Interviewer: The target is an EthD domain-containing protein from Skermanella: MFTLALLLYRKPGTSTQEYQTYWHDVHGPIAAKIPGLKGYVQLHGQPDAEGNLPVDGIAQLTFDSEDAMKAGFGSPEGKAALDDVANFADTSRLVSVPVNPRTIV

The starting nanobody, numbered sequentially rather than by an antibody scheme, is: QVQLQESGGGLVQPGGSLRLSCAASGFDFDDYKMSWVRQAPGEGREWVSDIIGFLRLLYYADSVKGRFTIARDNVKNTLYLLMDSLKSDDTAVYYCARSESFGRDLDEYDYWGQGTQVTVSS

Co-folded model of the target and the binder:
């Protein structure tokens, strides 16, 4: 299994609600079409009482292997999903991190 | 039209540093894998490093890991290879290359630059 975490920041000038709605309702179905995608979790940030968020969201994507991830993102569907990120996120701030998930409970 | 033009090669002593540049035009780096590939005299082509598309995932051959850094500047549409702690084994023609595929198969590159010579000699 290969898991990629994407740290996402909302597009400047958009509200948290606009960002979260597009990400879930519009982008989510697009990204779900990536070939070889075995898991896809959107972690939507919850602002603190002062409205602050250190990260607006984290996408967790799981594939059978790193090669499967490369093939998925390199496909037409994968490229379409990556192109769509600019519609809701600040692509200049995006951070991609390969991770090893460890479930404790 | 896609164009790739390498520069920055030269003669350096062992332990020295170079920065290679690849001026690119006609496409968006975020859509492609960009790679550095090298060819020593009388040898086949050897993959050196990748930077993969929008995700900017970085990969390095074991032989250069810790010494070389791939980077890109999307405003200038330029790919870089920062080479430190150079060894005689690094002597080669260095090519930048573009692929729609994110794998490492050398047959999957659709455009290659002309190459720039790096010579590491005392």
């Amino acid at each position: 299994m290969f898991t990629l975490a994407l740290l996402l920041y909302r597009k400047p000038g958009t509200s948290t609600q606009e960002y979260q709605t597009y990400w879930h309702d519009v982008h989510g179905p697009i990204a779900a079409k990536i070939p070889g995608l075995k898991g896809y979790v959107q972690l939507h940030g919850q602002p603190d009482a002062e409205g602050n968020l250190p990260v607006d969201g984290i996408a967790q994507l799981t594939f059978d292997s790193e090669d499967a991830m490369k093939a998925g993102f390199g496909s037409p569907e994968g490229k379409a999903a990556l192109d769509d990120v600019a519609n809701f996120a600040d692509t200049s701030r995006l951070v991609s991190v390969p991770v090893n998930p460890r479930t404790i409970v | 039209q896609v164009q790739l033009q390498e520069s920055g090669g030269g003669l350096v002593q062992p332990g020295g540093s170079l920065r290679l540049s690849c001026a690119a035009s006609g496409f968006d780096f975020d859509d492609y894998k960009m790679s550095w590939v090298r060819q020593a005299p009388g040898e086949g082509r050897e993959w050196v490093s990748d930077i993969i598309g929008f995700l900017r995932l970085l990969y390095y051959a074991d032989s250069v890991k810790g010494r070389f850094t791939i980077a890109r500047d999307n405003v200038k549409n330029t790919l870089y290879l920062l080479m430190d702690s150079l060894k005689s084994d690094d002597t080669a023609v260095y090519y930048c290359a573009r692929s729609e595929s994110f794998g490492r198969d050398l047959d999957e590159y659709d455009y290659w630059g002309q190459g720039t010579q790096v010579t590491v000699s005392s």

Designer: Every structure and change in binding described here is predicted, not measured.

Interviewer: The first round is E100R, in the binder's CDR3. How does it fare?

Designer: It is predicted to be deleterious, so the starting design remains the parent. Glu100 has a backbone hydrogen bond with the target's Lys79, while the arginine variant cannot be placed reliably. Arginine could make the same backbone bond, so the likelier problem is a positive charge near that lysine.

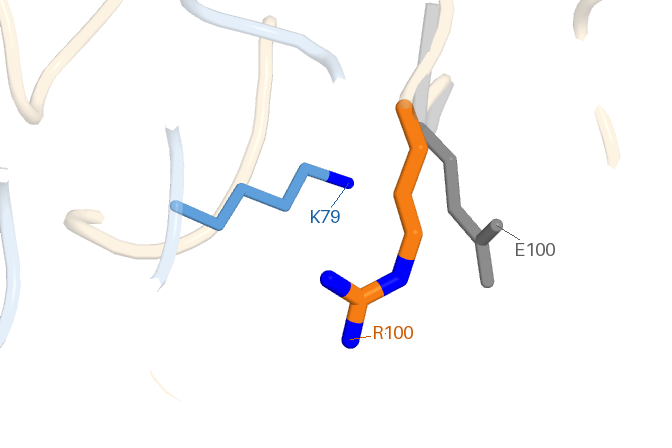
E100R is laid onto the parent's pose, with the old side chain in gray, the new one in orange and target Lys79 in blue. These views use one predicted model apiece and draw its polar contacts as dashes; the text goes by what most predictions agree on, which may be fewer bonds.

Interviewer: What about L55T, in CDR2?

Designer: That is predicted to be strongly deleterious. Leu55 rests against the target's hydrophobic Leu4, Leu6, Phe73 and Leu82, and its backbone hydrogen-bonds to Ser96. With threonine, no dependable complex emerges. A shorter, partly polar side chain probably cannot fill this greasy site.

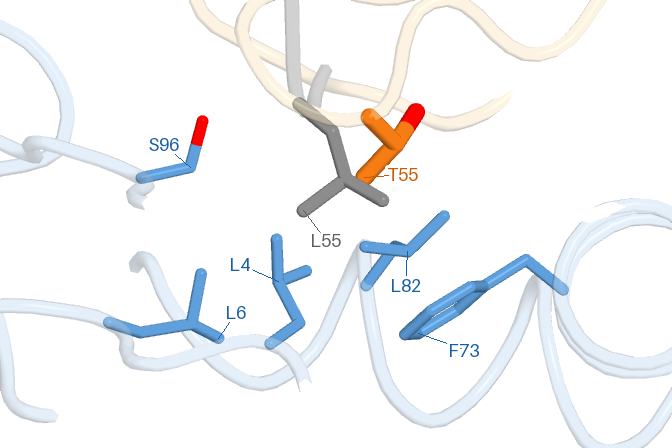
L55T is shown with target Leu4, Leu6, Phe73, Leu82 and Ser96.

Interviewer: And a larger residue there, L55W?

Designer: It too is predicted to be strongly deleterious. Leucine's hydrophobic packing gives way to an uncertain binding mode. Tryptophan is amply hydrophobic, which suggests that size and shape also matter here.

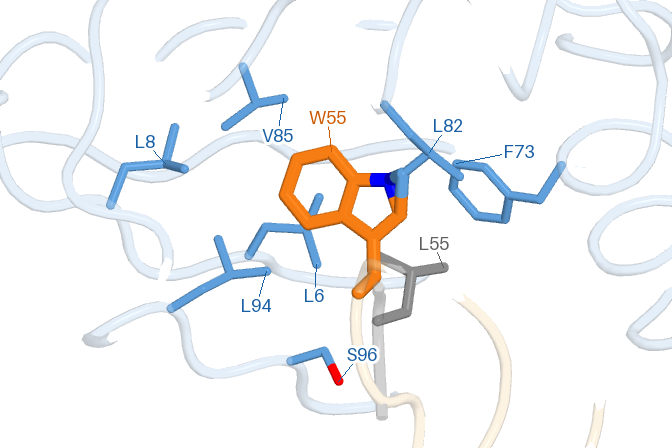
L55W appears among target residues including Leu6, Leu8, Phe73 and Leu82.

Interviewer: What does G103W do in CDR3?

Designer: The replacement is predicted to be deleterious. Gly103 has no consistent target contact, yet the tryptophan variant lacks a convincing docked position. Lost glycine contacts cannot explain that. Perhaps the loop needs glycine's flexibility or has no room for a large ring.

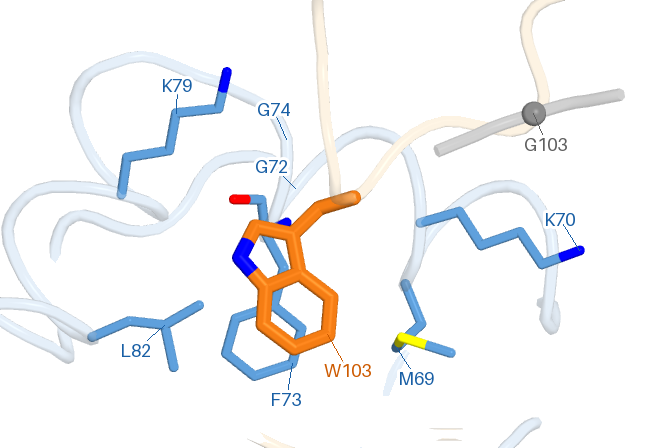
G103W is overlaid on the parent's pose near target residues including Lys70, Phe73 and Lys79.

Interviewer: How about the charge reversal D31K, in CDR1?

Designer: It is predicted to be beneficial, and this variant becomes the parent. Asp31 puts a negative charge close to Asp83, on a target helix. Lys31 forms a salt bridge with that residue instead, plausibly turning repulsion into attraction.

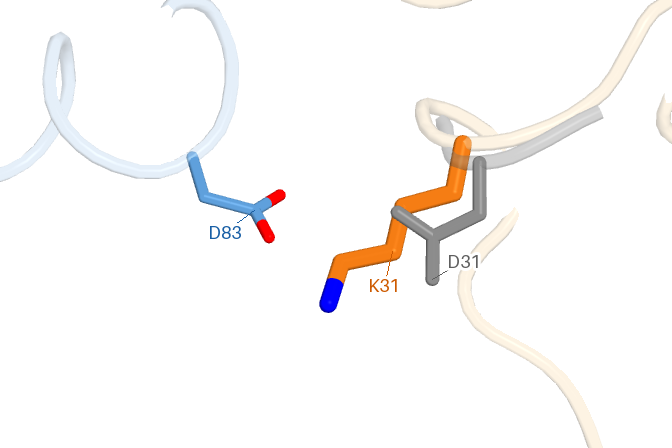
D31K is shown beside target Asp83.

Interviewer: On that parent, what comes of F102D in CDR3?

Designer: The effect is predicted to be strongly deleterious. Phe102 lies against a target helix at Lys70, Phe73 and Gly74, whereas the aspartate variant has no trustworthy placement. Despite the nearby lysine, a small charged group seems a poor substitute for a broad nonpolar ring.

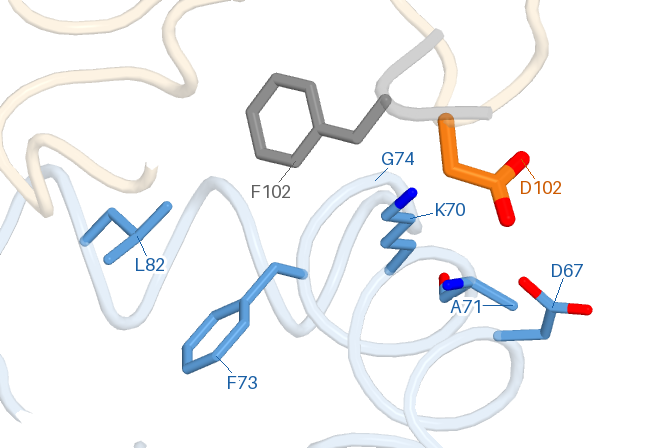
F102D appears with target residues including Asp67, Lys70, Phe73 and Gly74.

Interviewer: What happens with K31N?

Designer: Asparagine is predicted to be deleterious, so Lys31 stays. The salt bridge to the target's Asp83 dwindles to a glancing contact. Lysine outranks both aspartate and asparagine, suggesting that the positive charge contributes something beyond removing repulsion.

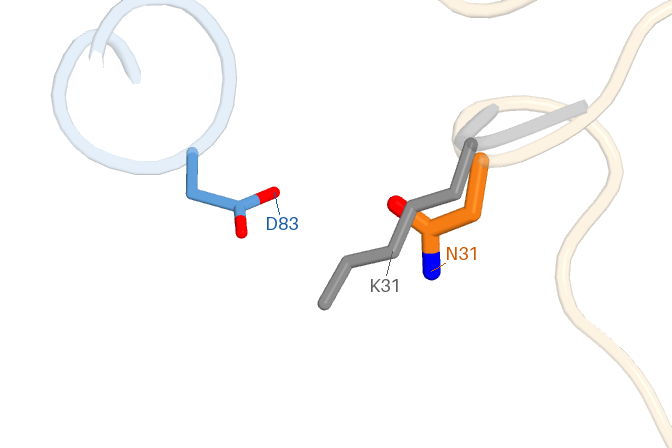
K31N is shown next to target Asp83.

Interviewer: And L57I, in CDR2?

Designer: This is predicted to be strongly deleterious. In the parent, Leu57 nestles against the target's Leu4, Met69, Ser96 and Pro98. With isoleucine, the binder's position becomes uncertain. The two are the same size, so branching closer to the backbone may spoil the fit or the loop's shape.

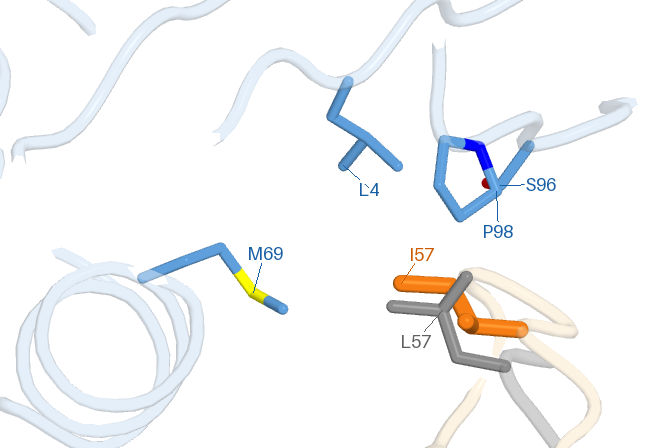
L57I is drawn with target Leu4, Met69, Ser96 and Pro98.

Interviewer: How does Y59A, also in CDR2, compare?

Designer: It is predicted to be highly deleterious. Tyr59 hydrogen-bonds to the target's Glu66 and leans on both Glu66 and Lys70. The alanine variant yields no reliable complex, presumably because a methyl group supplies neither the bond nor the reach.

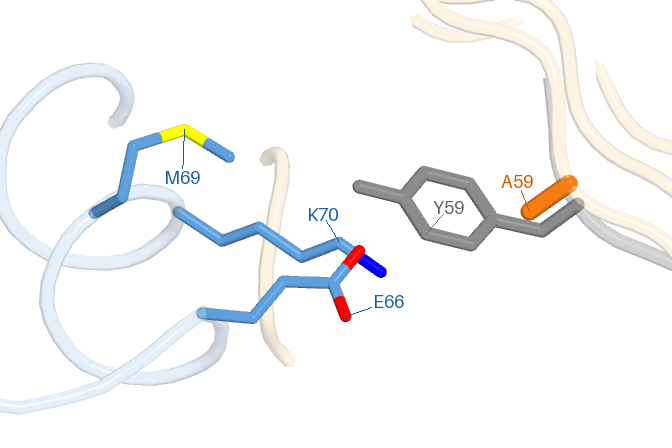
Y59A is shown with target Glu66, Met69 and Lys70.

Interviewer: What is the outcome for L55M?

Designer: Methionine is predicted to be strongly deleterious. It keeps the backbone bond to the target's Ser96 and the packing against Phe73 and Leu82, but loses Leu6. Taken with threonine and tryptophan, this suggests that the site favors leucine's particular forked shape.

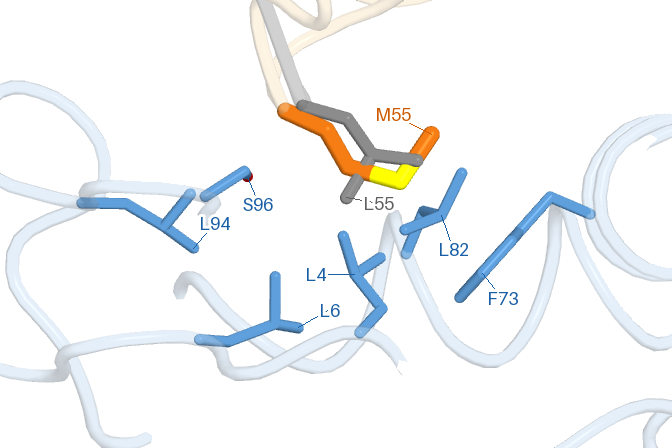
L55M appears with target Leu4, Leu6, Phe73, Leu82, Leu94 and Ser96.

Interviewer: And next door, F54A?

Designer: That replacement is predicted to be beneficial, making D31K+F54A the parent. Phe54 touches the target's Leu82, Val85, Thr91 and Leu94, while Ala54 retains only Leu82. Other contacts shift too. The binder's Arg56 gains packing against target Leu94, and its Phe102 against target Lys79. Meanwhile Leu55 loses target Leu6, and Leu57 loses target Pro98.

The contacts alone do not explain the gain. Removing the ring may let the loops settle more comfortably, so a side chain with extensive contacts is not necessarily helping.

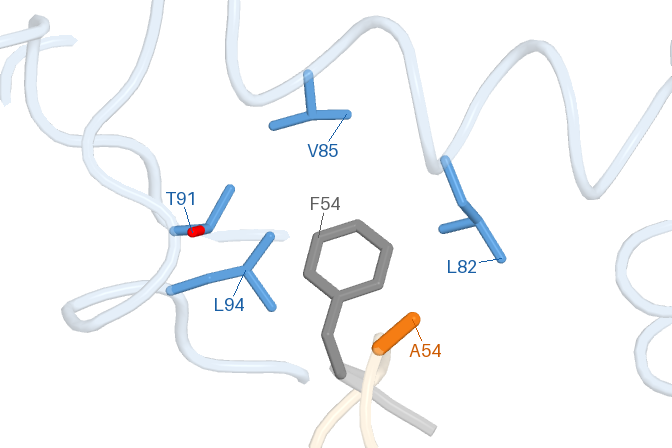
F54A is shown with target Leu82, Val85, Thr91 and Leu94.

Interviewer: What about E108G, in CDR3?

Designer: It is predicted to be neutral and is not carried forward. Neither glutamate nor glycine makes lasting contact with the target, which fits a position outside the interface.

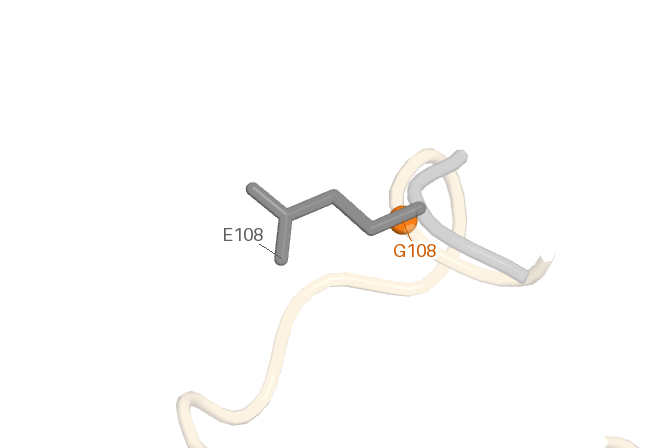
E108G is shown with no target residue close enough to draw.

Interviewer: How does the round with F102L go?

Designer: Leucine here is predicted to be strongly deleterious. It still meets the target's Lys70, Phe73 and Gly74, but no longer Lys79, and the binder's Leu57 loses target Met69. Hydrophobicity alone appears insufficient. A flat ring may cover the helix better, especially where Gly74 leaves the backbone exposed.

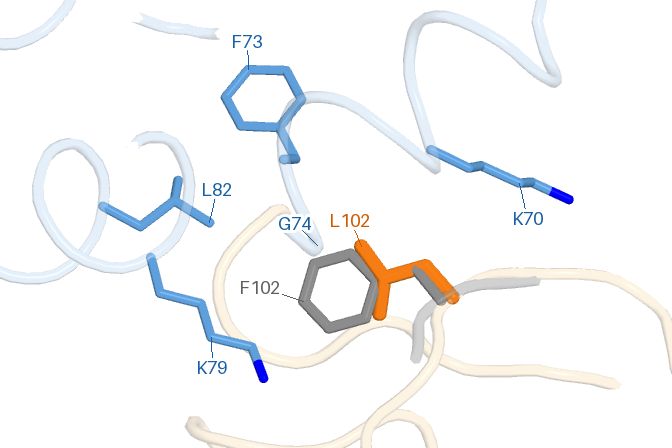
F102L is drawn with target Lys70, Phe73, Gly74, Lys79 and Leu82.

Interviewer: And F102Y?

Designer: This change is predicted to be neutral, so the parent keeps phenylalanine. Tyrosine preserves the contacts with the target's Lys70, Phe73, Gly74 and Lys79. The shared aromatic ring seems to be what counts, with the hydroxyl adding no clear advantage.

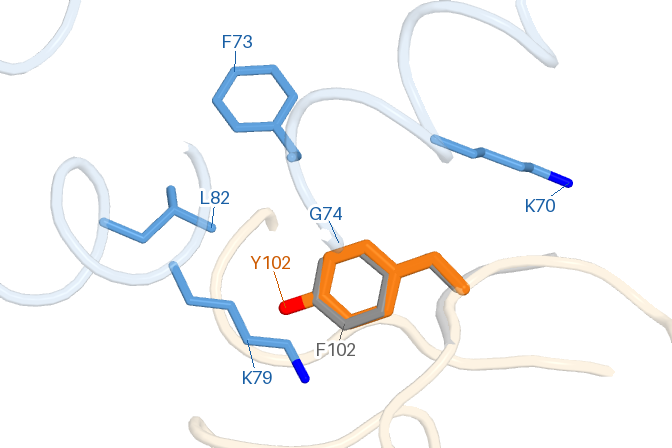
F102Y appears beside target Lys70, Phe73, Gly74, Lys79 and Leu82.

Interviewer: What does F102R do?

Designer: It is predicted to be strongly deleterious. Where phenylalanine covers the helical surface, arginine gives no well-defined complex. It lacks the aromatic ring and would bring positive charge near the target's Lys70 and Lys79. Since aspartate and leucine also fare badly, repulsion is unlikely to be the whole explanation.

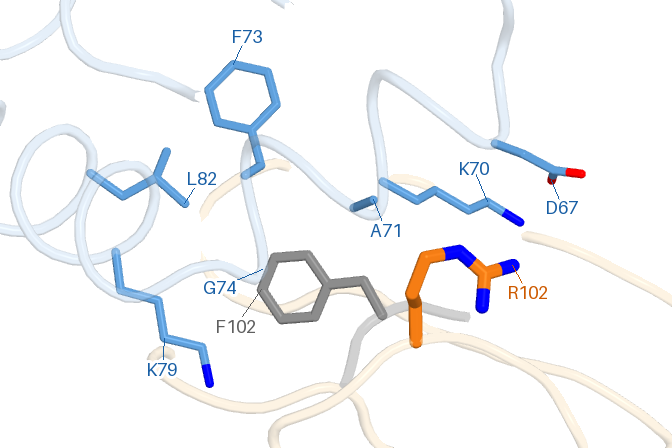
F102R is laid onto the parent's pose near target residues including Lys70, Phe73, Gly74 and Lys79.

Interviewer: Back in CDR2, what about R56T?

Designer: Threonine is predicted to be deleterious. Arg56 hydrogen-bonds to the target backbone at Ser92 and Leu94 and lies against Leu94, whereas Thr56 makes no persistent contact, probably because it is too short. The binder's Leu55 and Leu57 regain target Leu4 and Pro98 respectively, but that apparently does not compensate.

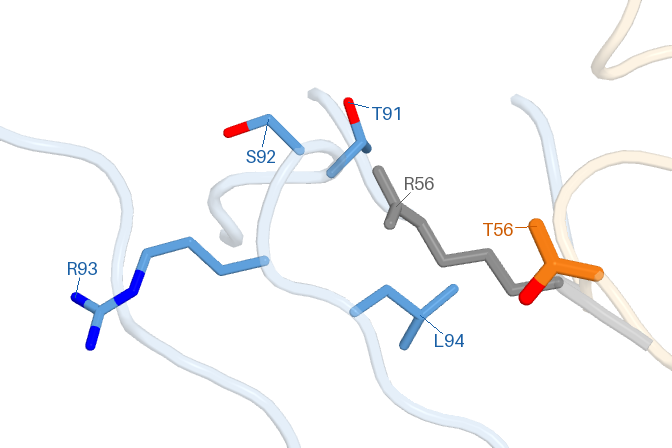
R56T is shown with target Thr91, Ser92, Arg93 and Leu94.

Interviewer: How does I52Y fare in the same loop?

Designer: The replacement is predicted to be highly deleterious. Both residues touch the target's Lys70, but elsewhere the binder's Ala54, Arg56 and Phe102 lose their packing against target Leu82, Leu94 and Lys79 respectively. The bulkier ring may nudge the binder out of its close fit.

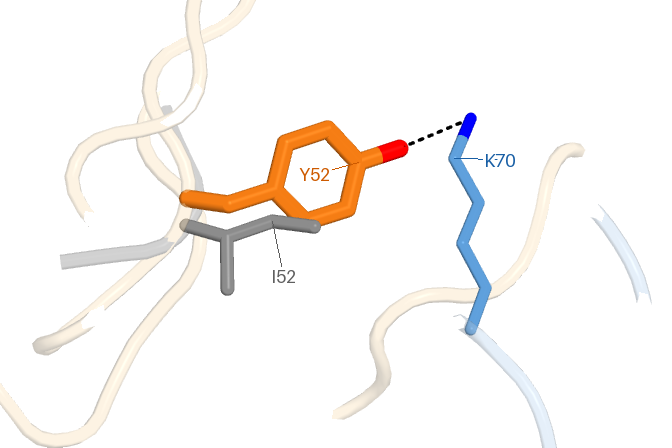
I52Y is drawn beside target Lys70.

Interviewer: And Y59F?

Designer: It is predicted to be deleterious. The ring still rests against the target's Glu66 and Lys70, but the hydrogen bond to Glu66 goes with the hydroxyl. Alanine costs more, though on an earlier parent, suggesting that both ring and hydroxyl contribute.

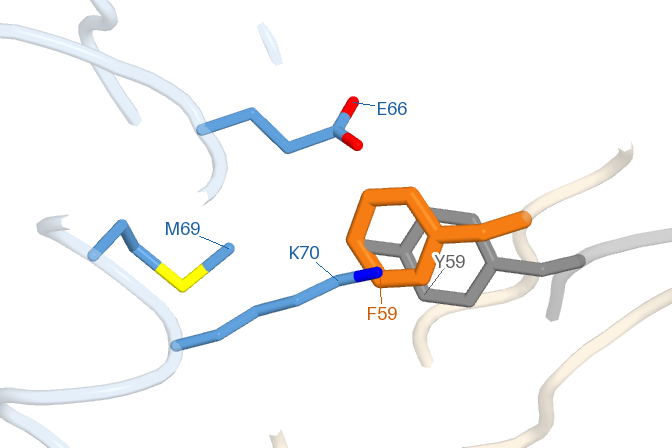
Y59F appears with target Glu66, Met69 and Lys70.

Interviewer: Which design ranks highest overall?

Designer: D31K+F54A, which is predicted to be strongly beneficial relative to the start, with moderate confidence in the modelled interface. Its sequence is: QVQLQESGGGLVQPGGSLRLSCAASGFDFDKYKMSWVRQAPGEGREWVSDIIGALRLLYYADSVKGRFTIARDNVKNTLYLLMDSLKSDDTAVYYCARSESFGRDLDEYDYWGQGTQVTVSS

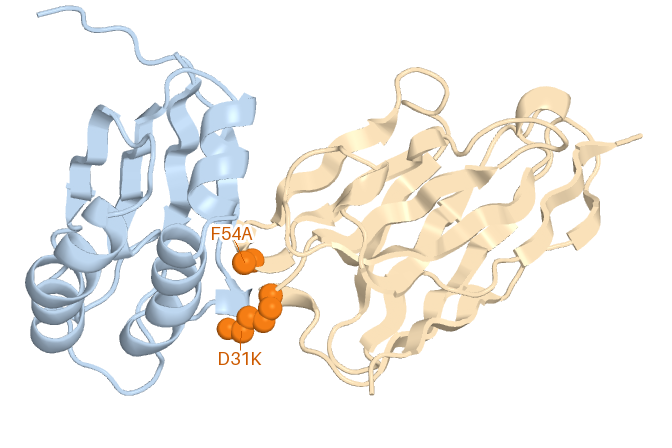
The whole final complex shows the target in pale blue, the binder in pale orange and the D31K+F54A side chains as orange spheres.

Interviewer: What does this target want from a binder?

Designer: The predictions favor a closely fitted hydrophobic center. That means leucine at binder position 55 against target Phe73 and Leu82, leucine at 57 against target Met69 and Ser96, and phenylalanine or tyrosine at 102 over target Lys70, Phe73, Gly74 and Lys79. Nearby, they prefer less bulk, with isoleucine over tyrosine at 52 and alanine over phenylalanine at 54.

Around that center they favor matched polar groups: Lys31 for the target's Asp83, Arg56 for its backbone at Ser92 and Leu94, Tyr59 for its Glu66, and glutamate over arginine at 100, near its Lys79.

They argue against reshaping either leucine, even conservatively, removing the ring at 102 or the hydroxyl at 59, shortening Arg56 to threonine, or putting tryptophan in place of Gly103.